The target is a DinB family protein from Bacteroidota.

Target sequence: MKNYLDALETQRTLLLEKTEHLNTPQYNVIPPGYNNNIIWNMGHTLVVSESYLYRNTPFARPAHPFDTAVFKRGTRPDQALNDFGISLVRKSLHDTVPVFQKMLEESGHEINRLITEEDLRFVLFHESIHYRTISALMQYSQ

Starting nanobody, numbered sequentially along the chain: QVQLQESGGGLVQAGGSLRLSCAASGNTSSIYGMGWYRQAPGKEREFVAAISRTGGADYADSVKGRFTISRDNAKNTVYLQMNSLKPEDTAVYYCASVDRNYWGQGTQVTVSS

Predicted structure:
């Protein structure tokens, strides 16, 4: 468990550092041949990671001040996110692992066995796919 | 169009409290999330707190435990209760939508030592 969570936190740090210099238009552009943008891919990794981390637990996924429905599988951006919304998505990405670890600690680690190694591996794999997609989208924005 | 109007700023001594309000008017059904950022002279804008229509909230680490954001959907108004204020909290506080490009003009908060 800990090794997978540490790896996920490392991947989040890399993603956040990679995208730190982008401006609001760069997060929102949908290039020719793409159906989504950088901020959609970031929000999508958030939504999927929370789904898999929490789905077998008795706890609700974290509530967010932004609409997570716009990042679900099968959606696409229909309006630009402003810099305030982008910063909240970025903060939520930063906070995913610490918030989850705090929940595990407060449960006395009784629920740790509910979180499968298979689900943790999928989250890391999914994160890596979207990291590569974001890298490709960033080349268009340069 | 949506208009955002802040109120409740002012001068307060360290350790004191203030409550900011942000009233939204116009086509408010288009707004999912609203919140606050602040800017002190010579510094970058800083996220403070935000809340969704359904009550999901988030806070900057620097204000967590001291500030509470809440929302009255019937009045289309978001509140920021600021307790245990410090001189470092001195800034212009701006209300903003999370999902649209609406901003207020700001309200000054000054915390004296």
């Amino acid at each position: 468990m800990k090794n997978y969570l540490d790896a996920l936190e490392t991947q989040r740090t890399l993603l956040l550092e990679k995208t730190e210099h982008l401006n609001t238009p760069q997060y929102n552009v949908i290039p020719p041949g793409y159906n989504n943008n950088i901020i959609w891919n970031m929000g999508h990794t958030l939504v999927v990671s929370e789904s898999y981390l929490y789905r077998n637990t008795p706890f609700a996924r974290p509530a967010h001040p932004f609409d997570t429905a716009v990042f679900k599988r099968g959606t696409r951006p229909d309006q630009a996110l402003n810099d305030f919304g982008i910063s909240l998505v970025r903060k939520s990405l930063h906070d995913t692992v610490p918030v989850f670890q705090k929940m595990l600690e407060e449960s006395g680690h009784e629920i740790n066995r509910l979180i499968t190694e298979e689900d943790l591996r999928f989250v890391l794999f999914h994160e890596s796919i979207h990291y590569r997609t974001i890298s490709a989208l960033m080349q268009y924005s340069q | 169009q949506v208009q955002l109007q802040e109120s409740g700023g002012g001068l307060v001594q360290a350790g004191g409290s203030l409550r900011l309000s942000c009233a939204a008017s116009g086509n408010t059904s288009s707004i999912y999330g609203m919140g606050w950022y602040r800017q002190a002279p010579g510094k970058e804008r800083e996220f403070v707190a935000a809340i969704s229509r359904t009550g999901g909230a988030d806070y900057a680490d620097s204000v967590k435990g001291r500030f509470t954001i809440s929302r009255d959907n019937a009045k289309n108004t978001v509140y920021l209760q600021m307790n245990s204020l410090k001189p470092e909290d001195t800034a212009v506080y701006y209300c903003a939508s999370v999902d649209r490009n609406y901003w207020g003009q700001g309200t000054q908060v000054t915390v004296s030592s």

All structures and binding effects described here come from computation rather than experiment.

## Variant 1

Mutating the nanobody's Gly35 to Phe, Asp58 to Trp and Ser97 to Tyr is predicted to diminish binding sharply. No reliable complex emerges, so the new contacts are unknown. In the starting design, which remains the baseline, Gly35 grazes target Phe84 and Asp58 forms a salt bridge with target Lys91. Trp cannot keep that bridge, and the added rings may crowd the interface.

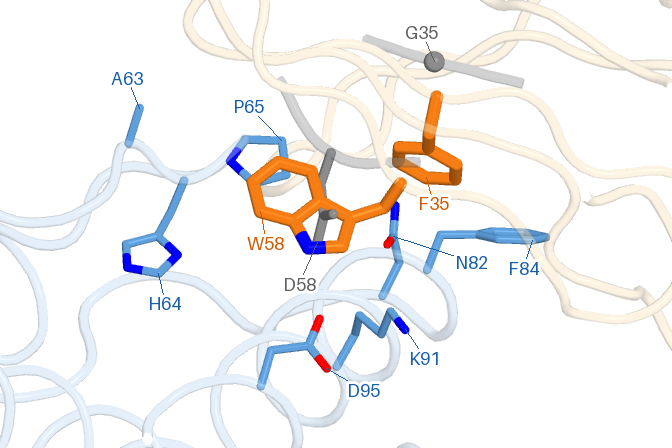
Asp58 to Trp and Gly35 to Phe near target Pro65, Phe84 and Lys91, with old side chains gray, new ones orange and target residues blue. In every panel, a dashed line is a polar contact in that particular model; the text goes by what most predictions agree on, which may be fewer bonds.

## Variant 2

With Tyr32 to Lys, Gly35 to Asp and Asp58 to Phe, the design ranks far lower and has no dependable pose. Tyr32 in CDR1 originally lies against target Pro65, Phe66 and Asp67. Replacing its ring, placing a charge near target Phe84 and removing the salt bridge could each contribute.

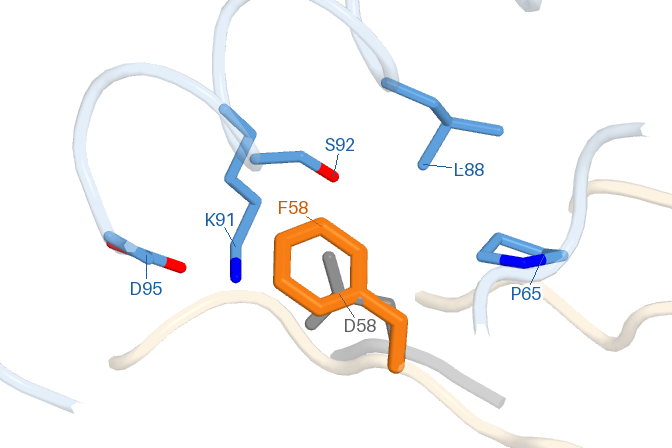
Asp58 to Phe, overlaid on the baseline pose, near target Pro65, Leu88, Lys91 and Asp95.

## Variant 3

Gly33 to Leu and Ala50 to Ser together are predicted to diminish binding greatly, leaving the docking uncertain. Ala50 in CDR2 nestles against target Pro65, Phe84 and Leu88, a nonpolar patch that may suit a hydroxyl poorly. Gly33 only brushes target Pro65, and Leu may be too large there.

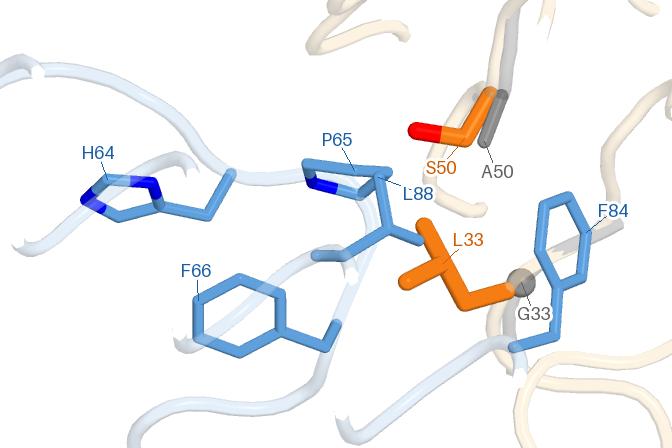
Ala50 to Ser and Gly33 to Leu, overlaid on the baseline pose, near target Pro65, Phe66, Phe84 and Leu88.

## Variant 4

The pairing of Gly35 to Ser with Tyr59 to Asn ranks much lower, with no trustworthy binding mode. Tyr59 makes a backbone hydrogen bond to target Lys91, which Asn could in principle keep, and Ser adds little bulk. The contacts do not explain a drop this large.

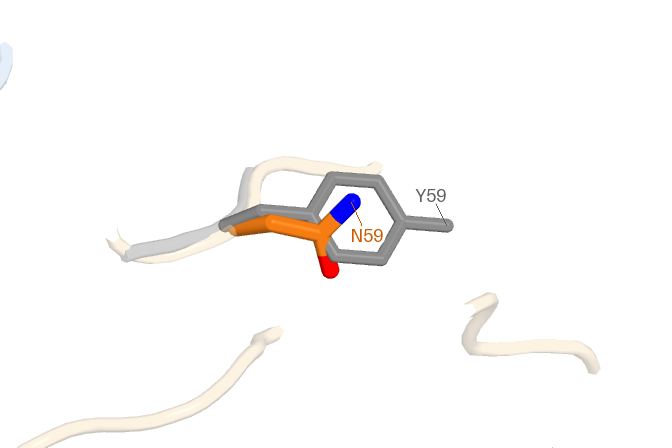
Tyr59 to Asn, overlaid on the baseline pose, with no target residue close enough to be drawn.

## Variant 5

Ala50 to Trp with Val98 to Leu is predicted to diminish binding severely, and the model cannot place the nanobody with confidence. Val98 in CDR3 contacts target Phe66, Phe84 and Leu88, while its backbone bonds to target Asn82 and Gly85. Both mutations enlarge side chains facing the same patch, so overpacking is plausible.

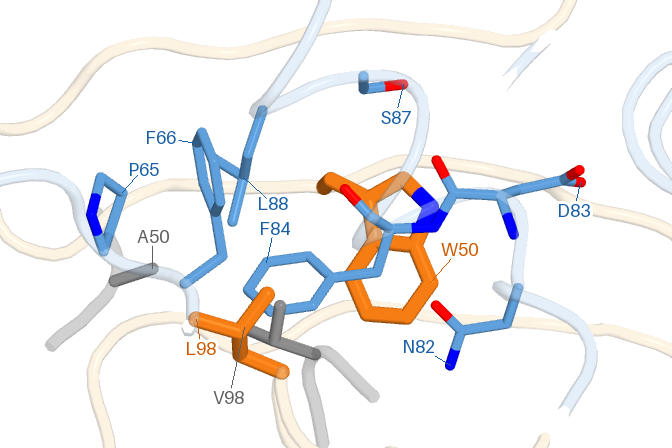
Val98 to Leu and Ala50 to Trp beside target Pro65, Phe66, Phe84 and Leu88.

## Variant 6

Changing Ser52 to Arg and Ala96 to Gly ranks far below the baseline and yields no credible pose. Ser52 rests on target Pro65, where a long charged chain may not fit. Gly96 removes the methyl group that meets target Phe84 and may loosen CDR3.

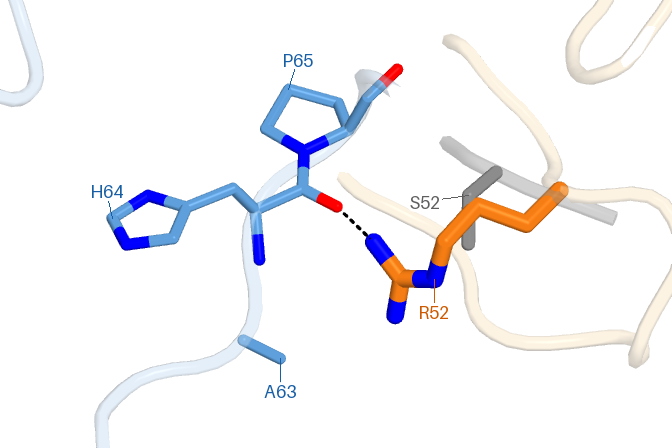
Ser52 to Arg near target Ala63, His64 and Pro65.

## Variant 7

Ser30 to Arg, Ala96 to Val, Val98 to Thr and Asp99 to Ser are together predicted to boost binding. Ser30 has no stable contact and Asp99 only fleeting ones, whereas Arg30 and Ser99 both lie against target Gln79 and hydrogen bond to it, Arg30 through a backbone bond. Val96 keeps the contact with target Phe84. Thr98 gives up target Phe66 and Leu88 but touches Phe84 and Gly85, and pairs backbone to backbone with Asn82.

Nanobody Tyr32 also shifts from target Pro65 and Phe66 to Gln79, while Ser52 gains contact with target Phe66. A firmer hold on the Gln79 loop probably helps, though no mutation can be credited alone. This variant becomes the baseline.

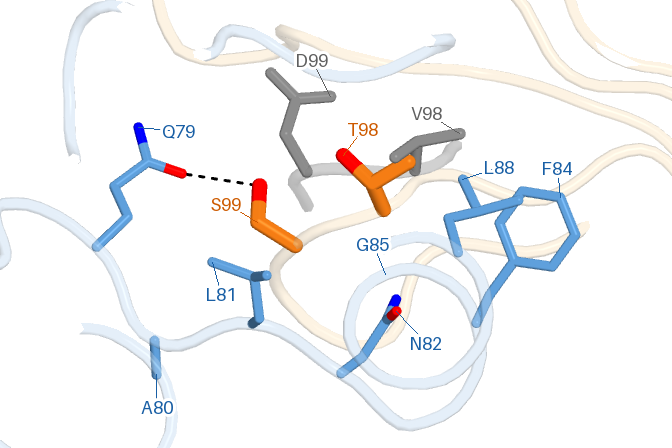
Val98 to Thr and Asp99 to Ser beside target Gln79, Asn82, Phe84 and Gly85.

## Variant 8

The combination of Arg30 to Tyr, Tyr32 to Ser and Ala57 to Pro ranks far lower. Both CDR1 positions lose their hydrogen bonds to target Gln79: Tyr30 only skims it, and Ser32 makes just a slight contact with target Asp67. Pro57 has no lasting contact, and nanobody Arg53 loses its salt bridge to target Asp67. A new bond from Ser52 to the backbone of target His64 apparently fails to compensate.

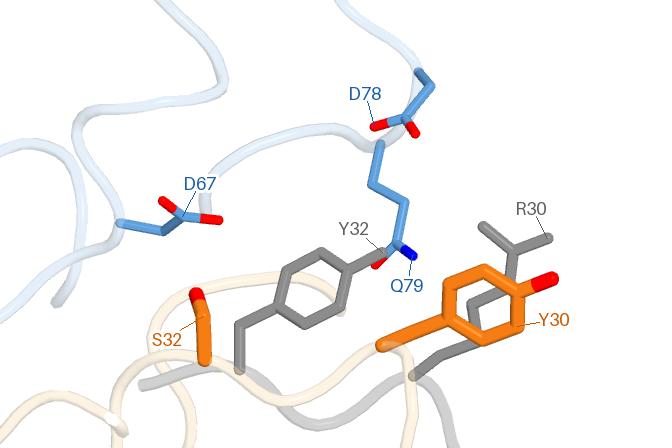
Tyr32 to Ser and Arg30 to Tyr near target Asp67, Asp78 and Gln79.

## Variant 9

Tyr32 to Met, Ala50 to Asn and Gly56 to Ile are predicted to diminish binding strongly, with no settled pose. Met cannot reproduce the hydroxyl bond to target Gln79, and Asn brings an amide into the nonpolar patch. Gly56 skirts target Ala63, His64 and Pro65, where a branched side chain may clash.

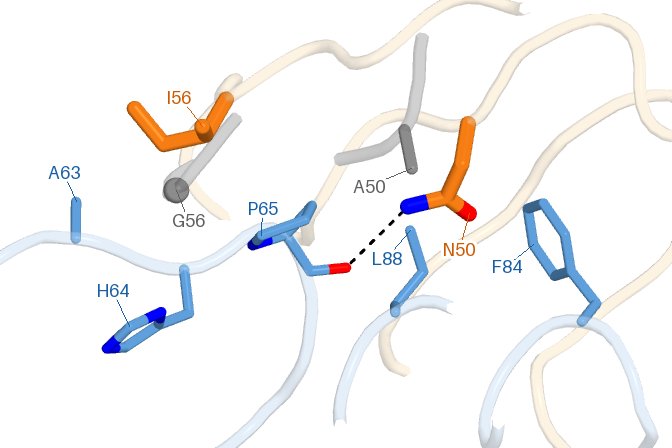
Ala50 to Asn and Gly56 to Ile near target His64, Pro65, Phe84 and Leu88.

## Variant 10

A variant carrying Ala50 to Leu, Asp58 to Phe and Ser99 to Leu ranks much lower, and its placement is unreliable. It removes the side chains that bond to target Lys91 and Gln79. Leu50 matches the nonpolar character of its surroundings but may exceed the available space.

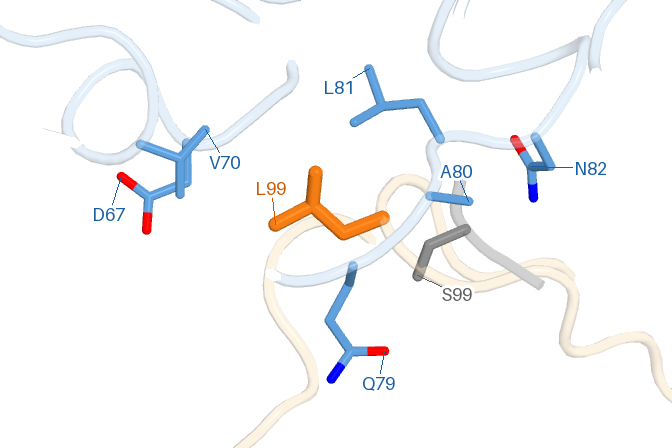
Ser99 to Leu near target Gln79, Ala80, Leu81 and Asn82.

## Variant 11

Predicted binding diminishes steeply with Arg30 to Ile, Ala50 to Ile, Ala57 to Tyr and Val96 to Phe. No convincing complex forms in the model. Positions 50 and 96 already touch target Phe84, so enlarging both may push the surfaces apart, and Ile30 may disturb the contact with target Gln79.

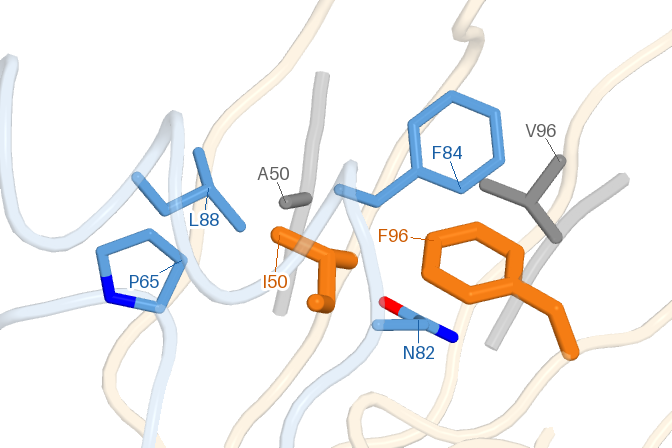
Ala50 to Ile and Val96 to Phe around target Pro65, Phe84 and Leu88.

## Variant 12

Gly35 to Asp, Arg53 to Trp and Val96 to Lys give a design that ranks far lower and lacks a well-defined pose. Trp53 cannot keep the salt bridge with target Asp67. The other mutations put charges beside target Phe84, where shedding their water would probably be costly.

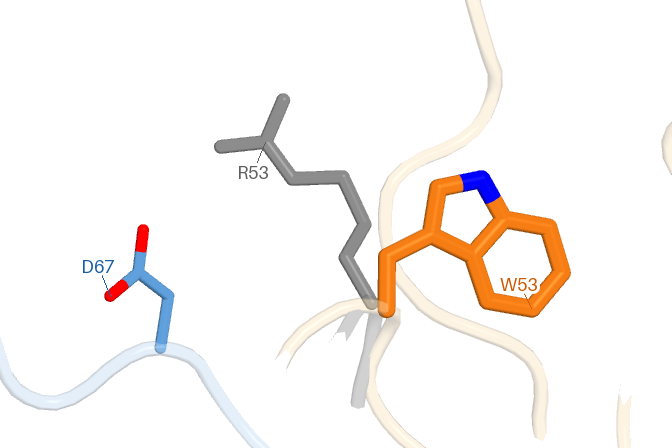
Arg53 to Trp, overlaid on the baseline pose, near target Asp67.

## Variant 13

Introducing Ile51 to Tyr, Gly56 to Val and Arg100 to Leu is predicted to diminish binding markedly, and the docking becomes uncertain. Ile51 and Gly56 lie at the edge of target Pro65, and extra bulk may distort CDR2. Arg100 makes a backbone hydrogen bond to target Asn82, which need not depend on its side chain.

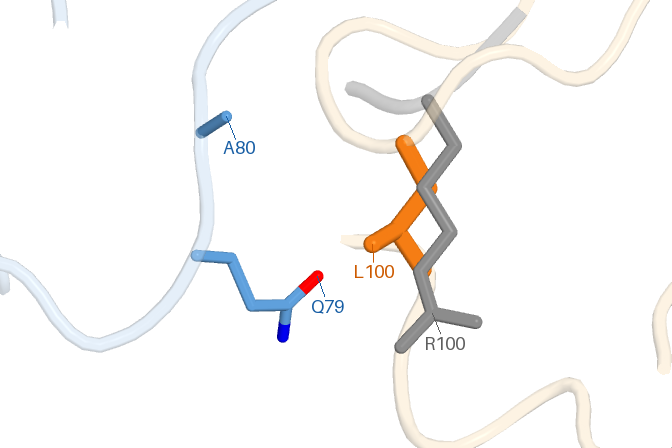
Arg100 to Leu near target Gln79 and Ala80.

## Variant 14

Arg100 to Leu with Asn101 to Asp ranks higher. Leu100 keeps the backbone bond to target Asn82, which Asp101 touches as lightly as Asn did. Elsewhere, nanobody Tyr32 loses its hydrogen bond to target Gln79 and Arg53 its salt bridge to target Asp67, so the contacts do not account for the gain.

Both mutations enter the baseline. Since Leu100 is tolerated here, the CDR2 mutations are the likelier cause of the drop in variant 13.

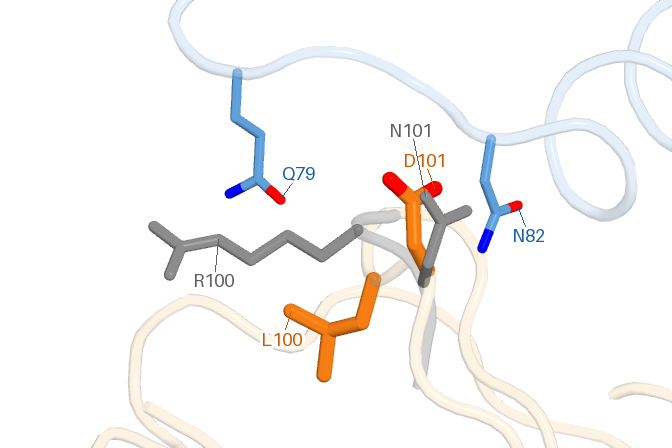
Arg100 to Leu and Asn101 to Asp near target Gln79 and Asn82.

## Variant 15

Tyr32 to Gly, Gly33 to Ala and Ser99 to Tyr are predicted to boost binding. Gly32 abandons the tyrosine's contact with target Gln79 and its hydrogen bond, by now to target Asp78. Ala33 reaches target Phe66, and Tyr99 trades the serine's hydrogen bond for broad contact along target Gln79, Ala80 and Leu81. Nanobody Arg30 now bonds to Gln79 by side chain instead of backbone.

The new ring may take over from Tyr32 in covering this loop, which would help explain why earlier variants lacking Tyr32 fare differently. All three mutations are kept.

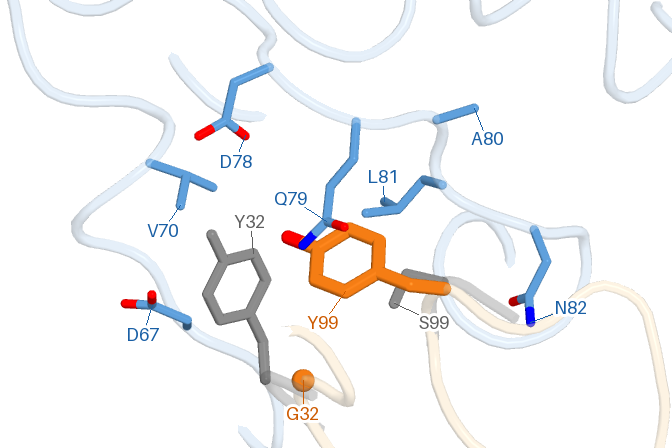
Ser99 to Tyr and Tyr32 to Gly near target Asp78, Gln79, Ala80 and Leu81.

## The final design

Variant 15 is the best design overall, ranking far higher than the start with a confidently predicted interface.

Final sequence: QVQLQESGGGLVQAGGSLRLSCAASGNTSRIGAMGWYRQAPGKEREFVAAISRTGGADYADSVKGRFTISRDNAKNTVYLQMNSLKPEDTAVYYCVSTYLDYWGQGTQVTVSS

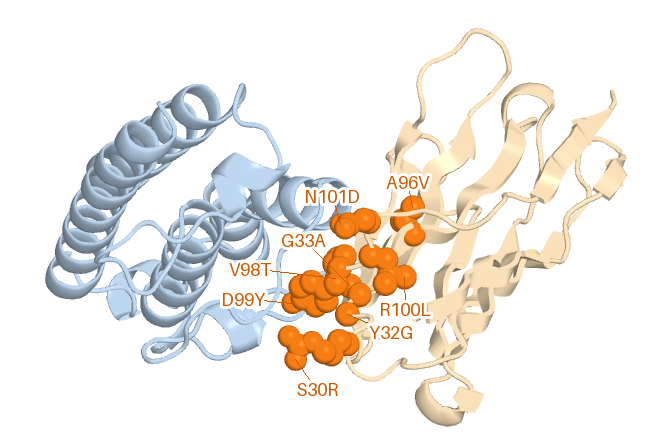
The final complex, with the target pale blue, the nanobody pale orange and side chains that differ from the start as orange spheres.

## What the predictions favor

The predictions favor close nonpolar cover of target Phe84 and Leu88, in a helix, and of Pro65 and Phe66, in a nearby loop. The nanobody supplies this through framework Tyr37 and Phe47 and compact side chains at Ala33, Ala50, Ser52, Val96 and Thr98.

The target loop from Asp78 to Asn82 suits a mix of chemistries. Nanobody Arg30 forms a salt bridge with Asp78 and hydrogen bonds to Gln79, Tyr99 lays an aromatic ring along the loop, and positions 97, 98 and 100 hold Asn82 through backbone bonds. Opposite charges flank the nonpolar patch, with nanobody Arg45 meeting target Asp83 and nanobody Asp58 meeting target Lys91.

Every variant that replaces nanobody Gly35, Ala50, Gly56 or Asp58 ranks far lower, although these mutations always come with others. The predictions therefore argue for keeping those residues, and for avoiding added bulk or buried charge beside target Phe84.